How can a small helical protein grip a surface where methionines and aromatic rings lie among charged groups and flexible loops? It has to cover the oily patches without stranding the polar atoms beside them. The target here is a DUF4412 domain-containing protein from Flavobacterium, and the binder is a 92-residue miniprotein.

Target sequence: MPQINKPKKIMKKIYLLLCLISFTMQAKYYEAVLTFENGTVKKGFAELVEINSSKVKFRLTEKGDTEKILSEELKKVEYVDKDGNKYQAERLFVLQDKGEKGVKKSSDKSWLYVIYANGIKLTVDALQSTFRYNAVNGTSTGSGGGTMLYMGKEKEDGVYFVYMLSAMMSVNVGMDKAVRNISSLQFKDCPAFLEAVNAENFKKNTLANRIIELYEKSNCNKKEVVKAKPQETKVKAKTKAKTKAKKK

Starting binder: MSKEQAKLAFYFAQIVQKGAEKKLTEEQIKIYQSNLINNMPDEIKDKITEEEIEKAGEIAKKKVKDPKYKKLLDKYEKDPDKEDEIIKYFFG

Predicted complex (target, then binder):
Amino acid sequence: MPQINKPKKIMKKIYLLLCLISFTMQAKYYEAVLTFENGTVKKGFAELVEINSSKVKFRLTEKGDTEKILSEELKKVEYVDKDGNKYQAERLFVLQDKGEKGVKKSSDKSWLYVIYANGIKLTVDALQSTFRYNAVNGTSTGSGGGTMLYMGKEKEDGVYFVYMLSAMMSVNVGMDKAVRNISSLQFKDCPAFLEAVNAENFKKNTLANRIIELYEKSNCNKKEVVKAKPQETKVKAKTKAKTKAKKK
Amino acid sequence: MSKEQAKLAFYFAQIVQKGAEKKLTEEQIKIYQSNLINNMPDEIKDKITEEEIEKAGEIAKKKVKDPKYKKLLDKYEKDPDKEDEIIKYFFG
């Protein structure tokens, strides 16, 4: 029953999360699980990564010493806040369609936050505005709220830049075509999704939610399930009698 | 440059401005601009070249340091009808 109606909840969660993180955005360590490229895992506390962070500030205990772990060694970081909300950042290439010249990967991976992953993966550059006003020295940092949206396949380590969702841009140039083109590059195995995307007129304020709705309606994420219906009843599972492999 | 070409060039130059705010690399900015160019409707692609977009990006790098330009951007946020004024200042 988790039908299509969840995209609004996802966008509301994103807005709420952005507000909370903006309010508490100082050197704050979250409970975190770091997964390395080699598959090993470290658990502890870490600061939220930014798109171009070369190192992750990590602590084994909340008040312990800070270790700086190279981002290039990591595959992802999973965070949990005190309310139990989970956030996940992944190391992903940004892909560029060069037409006849093929697909070009960015030279380095970036930290991108996953907002949806179920067959299709949607990521953003930050879960919140990185804008901060420093009243002591009168400077500001960050964007003022633009969100960069990316799309890829759930099990791949690359995503395409879709669009920058900036409140200051009055022009909506190429957003529909961007979604159509990027979807067609990656989801030829899901014609229902491509057809829905090709018929849609997207709006900036609901872009990610609408993409998710259309993909979920396609049911392509559910076709990955192996439908092996073992017909065996329990008795045959007497099991693997010790089978002696014949060795030379 | 026609008025329409200037508006488009200014639009793509906003990526450079936001890149400075988000501390994006030159490579990242070029990827994002290139993606937007590649996904433009065909009739718009004939109206502006990559060279014109790149030149507007270089102007943006200088203009983000200009306090008067920043004041114009703030006015634009409050009054979108000021778009022509900011575009004129940006290229002038």

All structures and outcomes below come from computation, and none from experiment. Each mutant is built on, and compared with, the best design so far, called the template. Swaps are always in the binder.

## Position 32

What does Y to L at position 32, in helix 2, do? It gives a better predicted binder, which becomes the template. The tyrosine lay against the target's M148, Y150 and F161 and hydrogen-bonded to Y150. Leucine gives up that bond but still meets M148 and F161, suggesting that a compact hydrophobic group suits this patch.

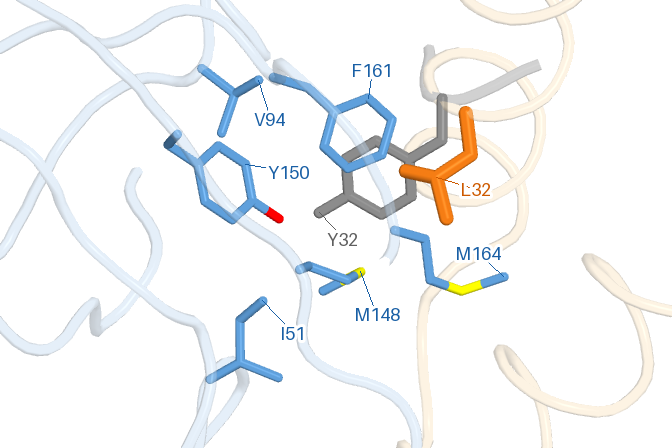
Y to L at position 32 near the target's M148, Y150 and F161, with the old side chain gray, the new one orange and target residues blue. Throughout, dashed lines are the polar contacts of just the one model drawn; only those that persist from model to model count as bonds in the text.

## Positions 24 and 36

What about L to P at position 24, in a loop, with L to E at position 36, in helix 2? The mutant ranks far worse. L24 rested on the target's I51 and M148, and L36 grazed its V173, but now the binder cannot be placed reliably. Proline may distort the loop, or glutamate may bring charge into oily surroundings.

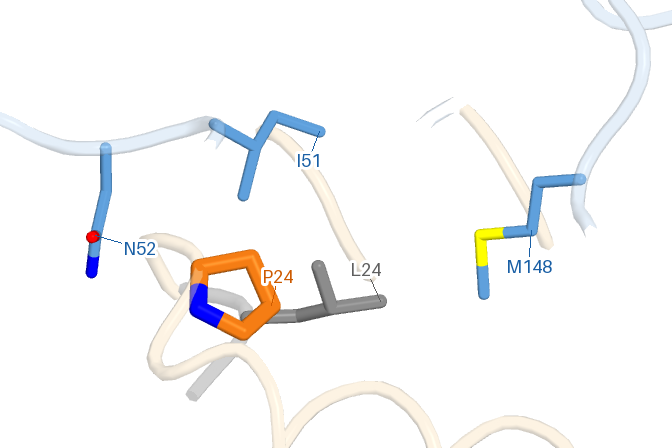
L to P at position 24, with the target's I51, N52 and M148.

## Positions 27 and 40

How do E to R at position 27, in helix 2, and M to K at position 40, in the following loop, fare? They are predicted to impair binding severely. E27 hydrogen-bonded to the target's S107, whereas arginine sits near the like charge of its K104. Position 40 loses a backbone hydrogen bond to the target's K177 and only brushes that lysine. Repulsion is plausible at either site.

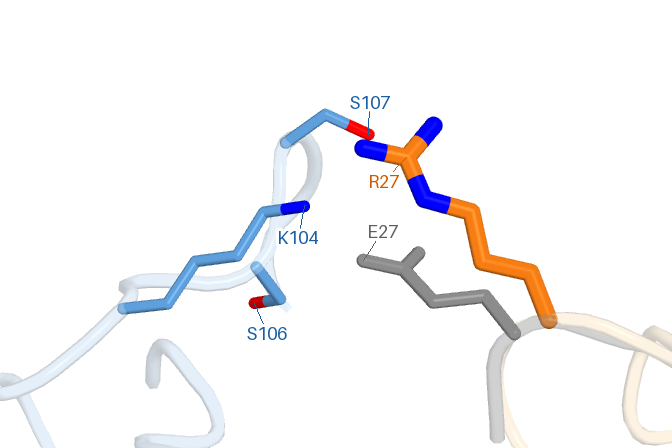
E to R at position 27, with the target's K104, S106 and S107.

## Positions 18 and 24

What follows from K to Y at position 18, in helix 1, with L to Q at position 24? The modelled interaction gets stronger, and both swaps join the template. K18 touched the target's M164; tyrosine also covers G145 and G146, where the lack of side chains lets a ring lie close. Q24 keeps leucine's contact with the target's I51 and trades M148 for hydrogen bonds to D125 and Y150. Either swap could account for the gain.

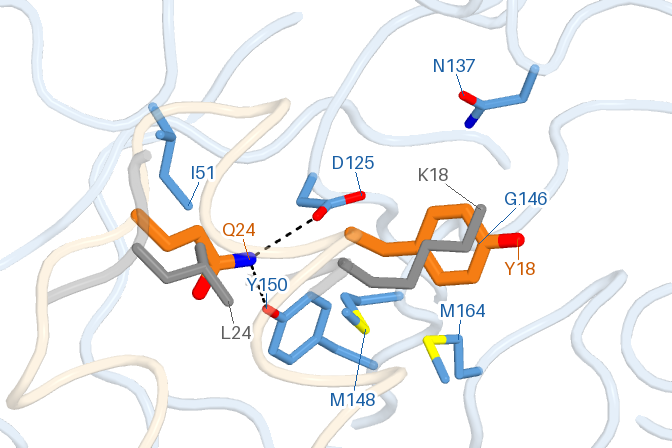
K to Y at position 18 and L to Q at position 24, with the target's I51, D125, G146, Y150 and M164.

## Position 77

Where does E to L at position 77, in helix 5, lead? It yields a much poorer predicted binder. Glutamate only skimmed the target's S166 and M168, while leucine settles against A167 and M168. That looks reasonable locally, but the binder's F10 loses M168, and its K22 and K23 lose packing too, so the cost may lie elsewhere.

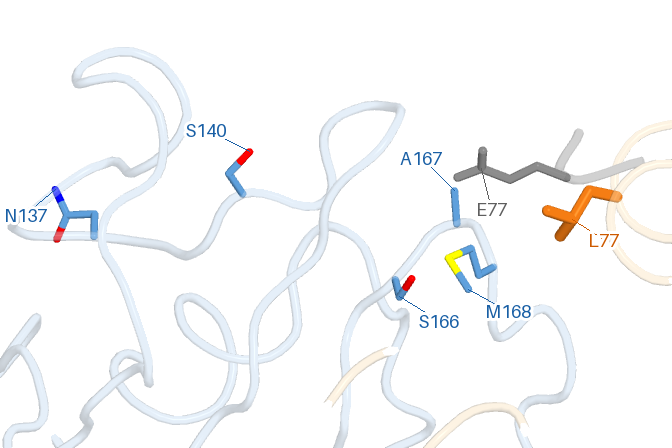
E to L at position 77, with the target's S166, A167 and M168.

## Position 14

Does Q to N at position 14, in helix 1, matter? It is expected to reduce affinity. Glutamine lay against the target's M168 and hydrogen-bonded to its backbone. Asparagine, one carbon shorter, touches M164 instead, and in this setting nothing seems to make up for the lost bond.

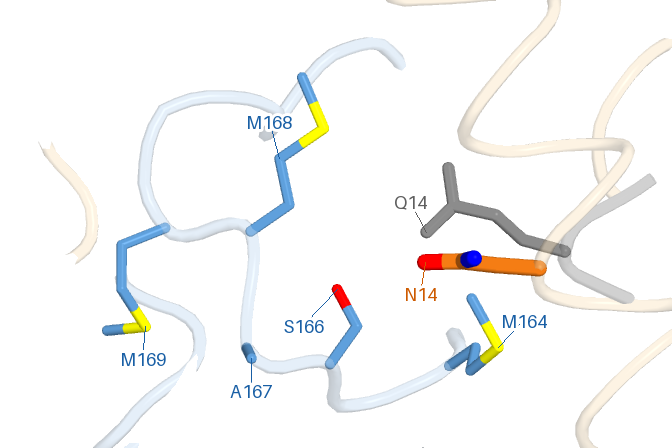
Q to N at position 14, with the target's M164, M168 and M169.

## Positions 14 and 77

What if Q to N at position 14 and E to L at position 77 come together? The pair ranks worse than the template. N14 meets the target's M169 without the backbone bond, L77 touches G144 and M168, and the binder's F10 again leaves M168. The drop is smaller than with L77 alone, so the effects do not simply add.

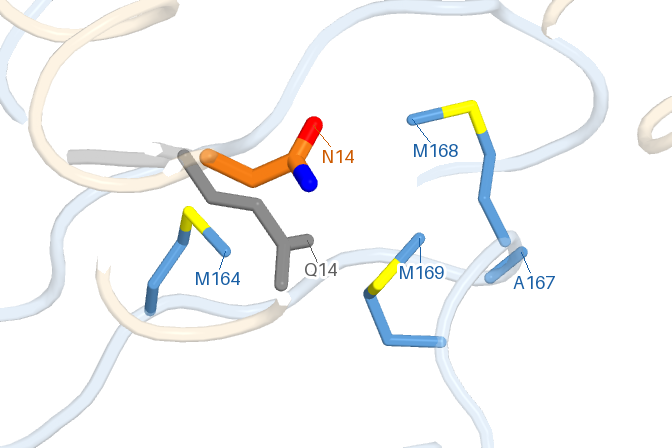
Q to N at position 14, with the target's M164, A167, M168 and M169.

## Positions 23 and 41

What happens with two loop swaps, K to A at position 23 and P to A at position 41? The modelled interaction gets much weaker. A23 keeps the backbone hydrogen bond to the target's N52 but loses lysine's salt bridge to E50. A41 lacks proline's steady contact with the target's V173. Either loss could be responsible.

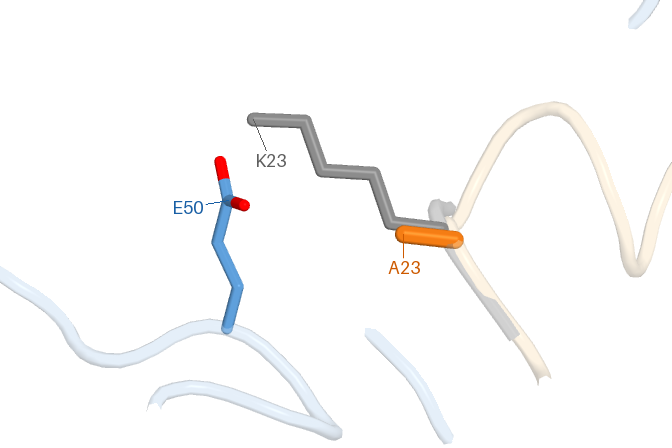
K to A at position 23, with the target's E50.

## Positions 28 and 31

How does helix 2 respond to Q to F at position 28 and I to E at position 31? Predicted binding falls sharply, and no dependable arrangement of the complex emerges. Q28 hydrogen-bonded to the target's N52 and S110, which a phenylalanine side chain cannot do. I31 leaned on the target's Q96 and S106, where a charge may be costly to bury.

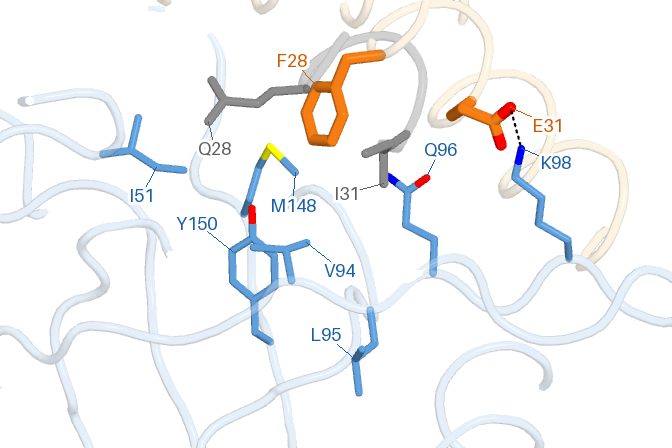
Q to F at position 28 and I to E at position 31, with the target's I51, V94, Q96 and Y150.

## Positions 22 and 34

And K to M at position 22, in helix 1, with S to W at position 34, in helix 2? This is a far poorer predicted binder. K22 lay along the target's D125 and A126 and hydrogen-bonded to the G146 backbone; methionine touches D125 and S129 without that bond. Tryptophan spreads over the target's Q96, D97 and K98 but forfeits serine's bond to Q96. Added bulk apparently fails to replace these polar links.

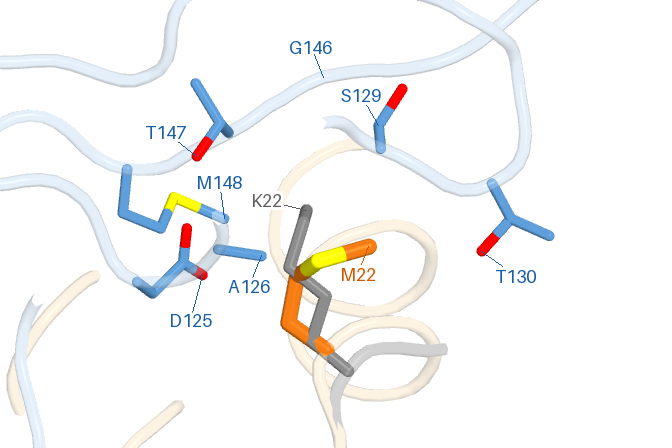
K to M at position 22, with the target's D125, A126, S129 and G146.

## Positions 14 and 83

What comes of Q to K at position 14 with E to M at position 83, in helix 6? The swaps are predicted to impair binding. K14 touches the target's M169 and loses the bond to the M168 backbone, and the binder's F10 also shifts from M168 to M169. Residue 83 makes only glancing contact before and after, so position 14 is the likelier cause, though unproven.

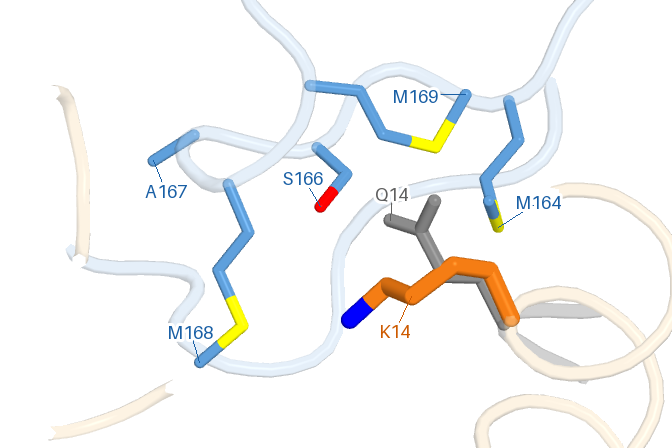
Q to K at position 14, with the target's M164, M168 and M169.

## Positions 31 and 74

What is the effect of I to Y at position 31 and D to Q at position 74, in helix 5? The ranking is about unchanged, and the template stays. Tyrosine keeps the target's Q96 and exchanges S106 for K104, while residue 74 goes from a faint contact with N137 to nothing steady. The binder's E27 loses its bonds to S107, hinting that they are dispensable.

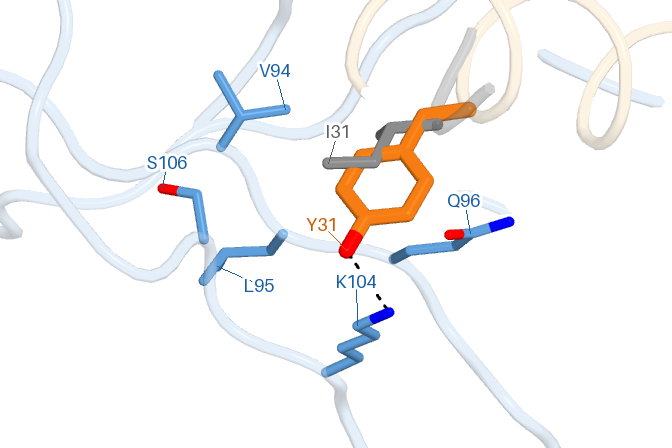
I to Y at position 31, with the target's Q96, K104 and S106.

## Position 32 again

How does L to F at position 32 compare? The modelled interaction gets weaker. Both side chains meet the target's M148, Y150 and F161, so the partners alone don't explain it. Since tyrosine also trailed leucine, a ring may be too bulky or rigid here.

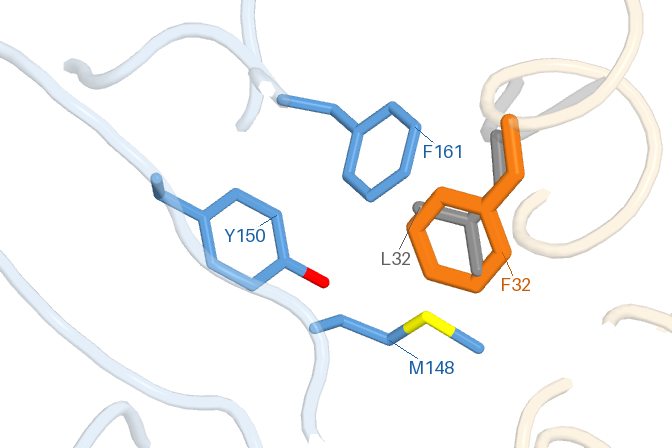
L to F at position 32, with the target's M148, Y150 and F161.

## Positions 14 and 35

What does Q to N at position 14 do alongside N to S at position 35, in helix 2? The combination is expected to enhance affinity and becomes the template. N14 only grazes the target's M164 and M168. S35 stays against F161 but drops asparagine's bond to the L95 backbone. Meanwhile the binder's Y11 gains the target's Y163 and M164, with a hydrogen bond to the M164 backbone. Because N14 alone ranked worse, serine makes the difference in this background, perhaps by letting the helices settle differently.

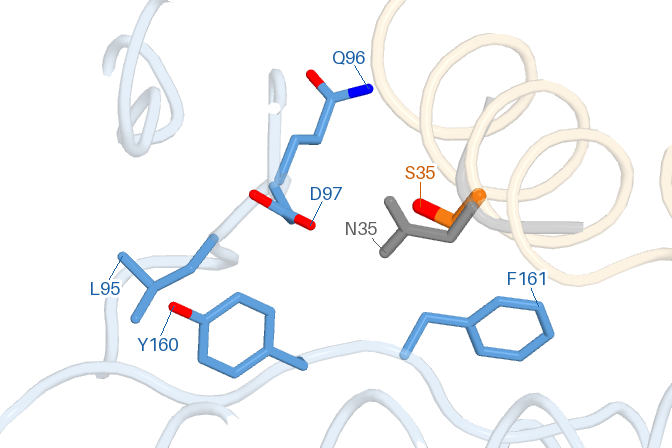
N to S at position 35, with the target's L95, Q96 and F161.

## Positions 18 and 28

What about Y to L at position 18 with Q to T at position 28? The mutant ranks far worse. Leucine keeps the target's G145 and G146 and adds M148 and M164. Threonine, however, touches V94 in place of glutamine's bonds to N52 and S110, and the binder's Y11 loses Y163 and M164. These losses probably outweigh the new packing, though neither swap can be singled out.

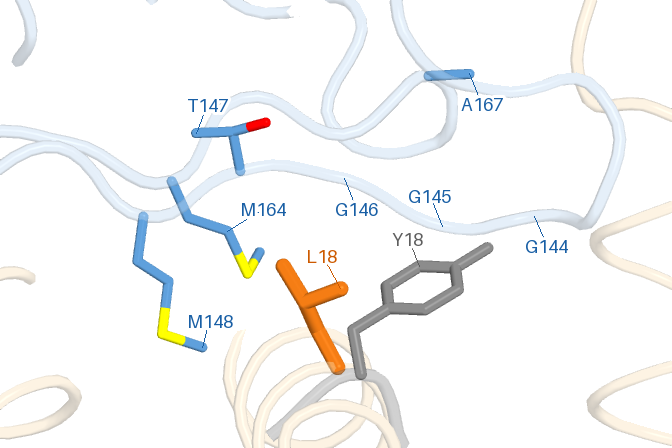
Y to L at position 18, with the target's G145, G146, M148 and M164.

## What the target wants

The best design carries N14, Y18, Q24, L32 and S35. It ranks far better than the start, with a confidently predicted interface.

Its sequence: MSKEQAKLAFYFANIVQYGAEKKQTEEQIKILQSSLINNMPDEIKDKITEEEIEKAGEIAKKKVKDPKYKKLLDKYEKDPDKEDEIIKYFFG

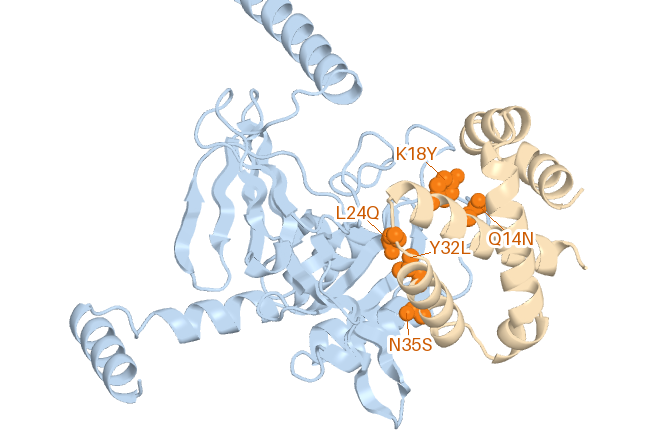
The whole final complex, with the target pale blue, the binder pale orange and side chains that differ from the start as orange spheres.

The predictions favor a hydrophobic center with polar anchors around it. At binder position 32, leucine is preferred to either ring tried against the target's M148, Y150 and F161, with a small serine nearby at 35. The binder's F10, Y11 and I15 cover the target's stretch from Y163 to V171, and Y18 lies over the glycine loop. N14 is favored only in company with S35.

The best model's polar anchors, binder residue first, include K22 to the G146 backbone, K23 to E50, Q24 to D125 and Y150, and Q28 to N52 and S110. The predictions argue for keeping these long, polar side chains, although their swaps were all tried in pairs.

They disfavor leucine at 77 and, less certainly, proline at 24, alanine at 41, tryptophan at 34, negative charge at 31 or 36, and positive charge near the target's K104 and K177. Extra hydrophobic contact does not reliably improve predicted binding when existing contacts are lost to make it.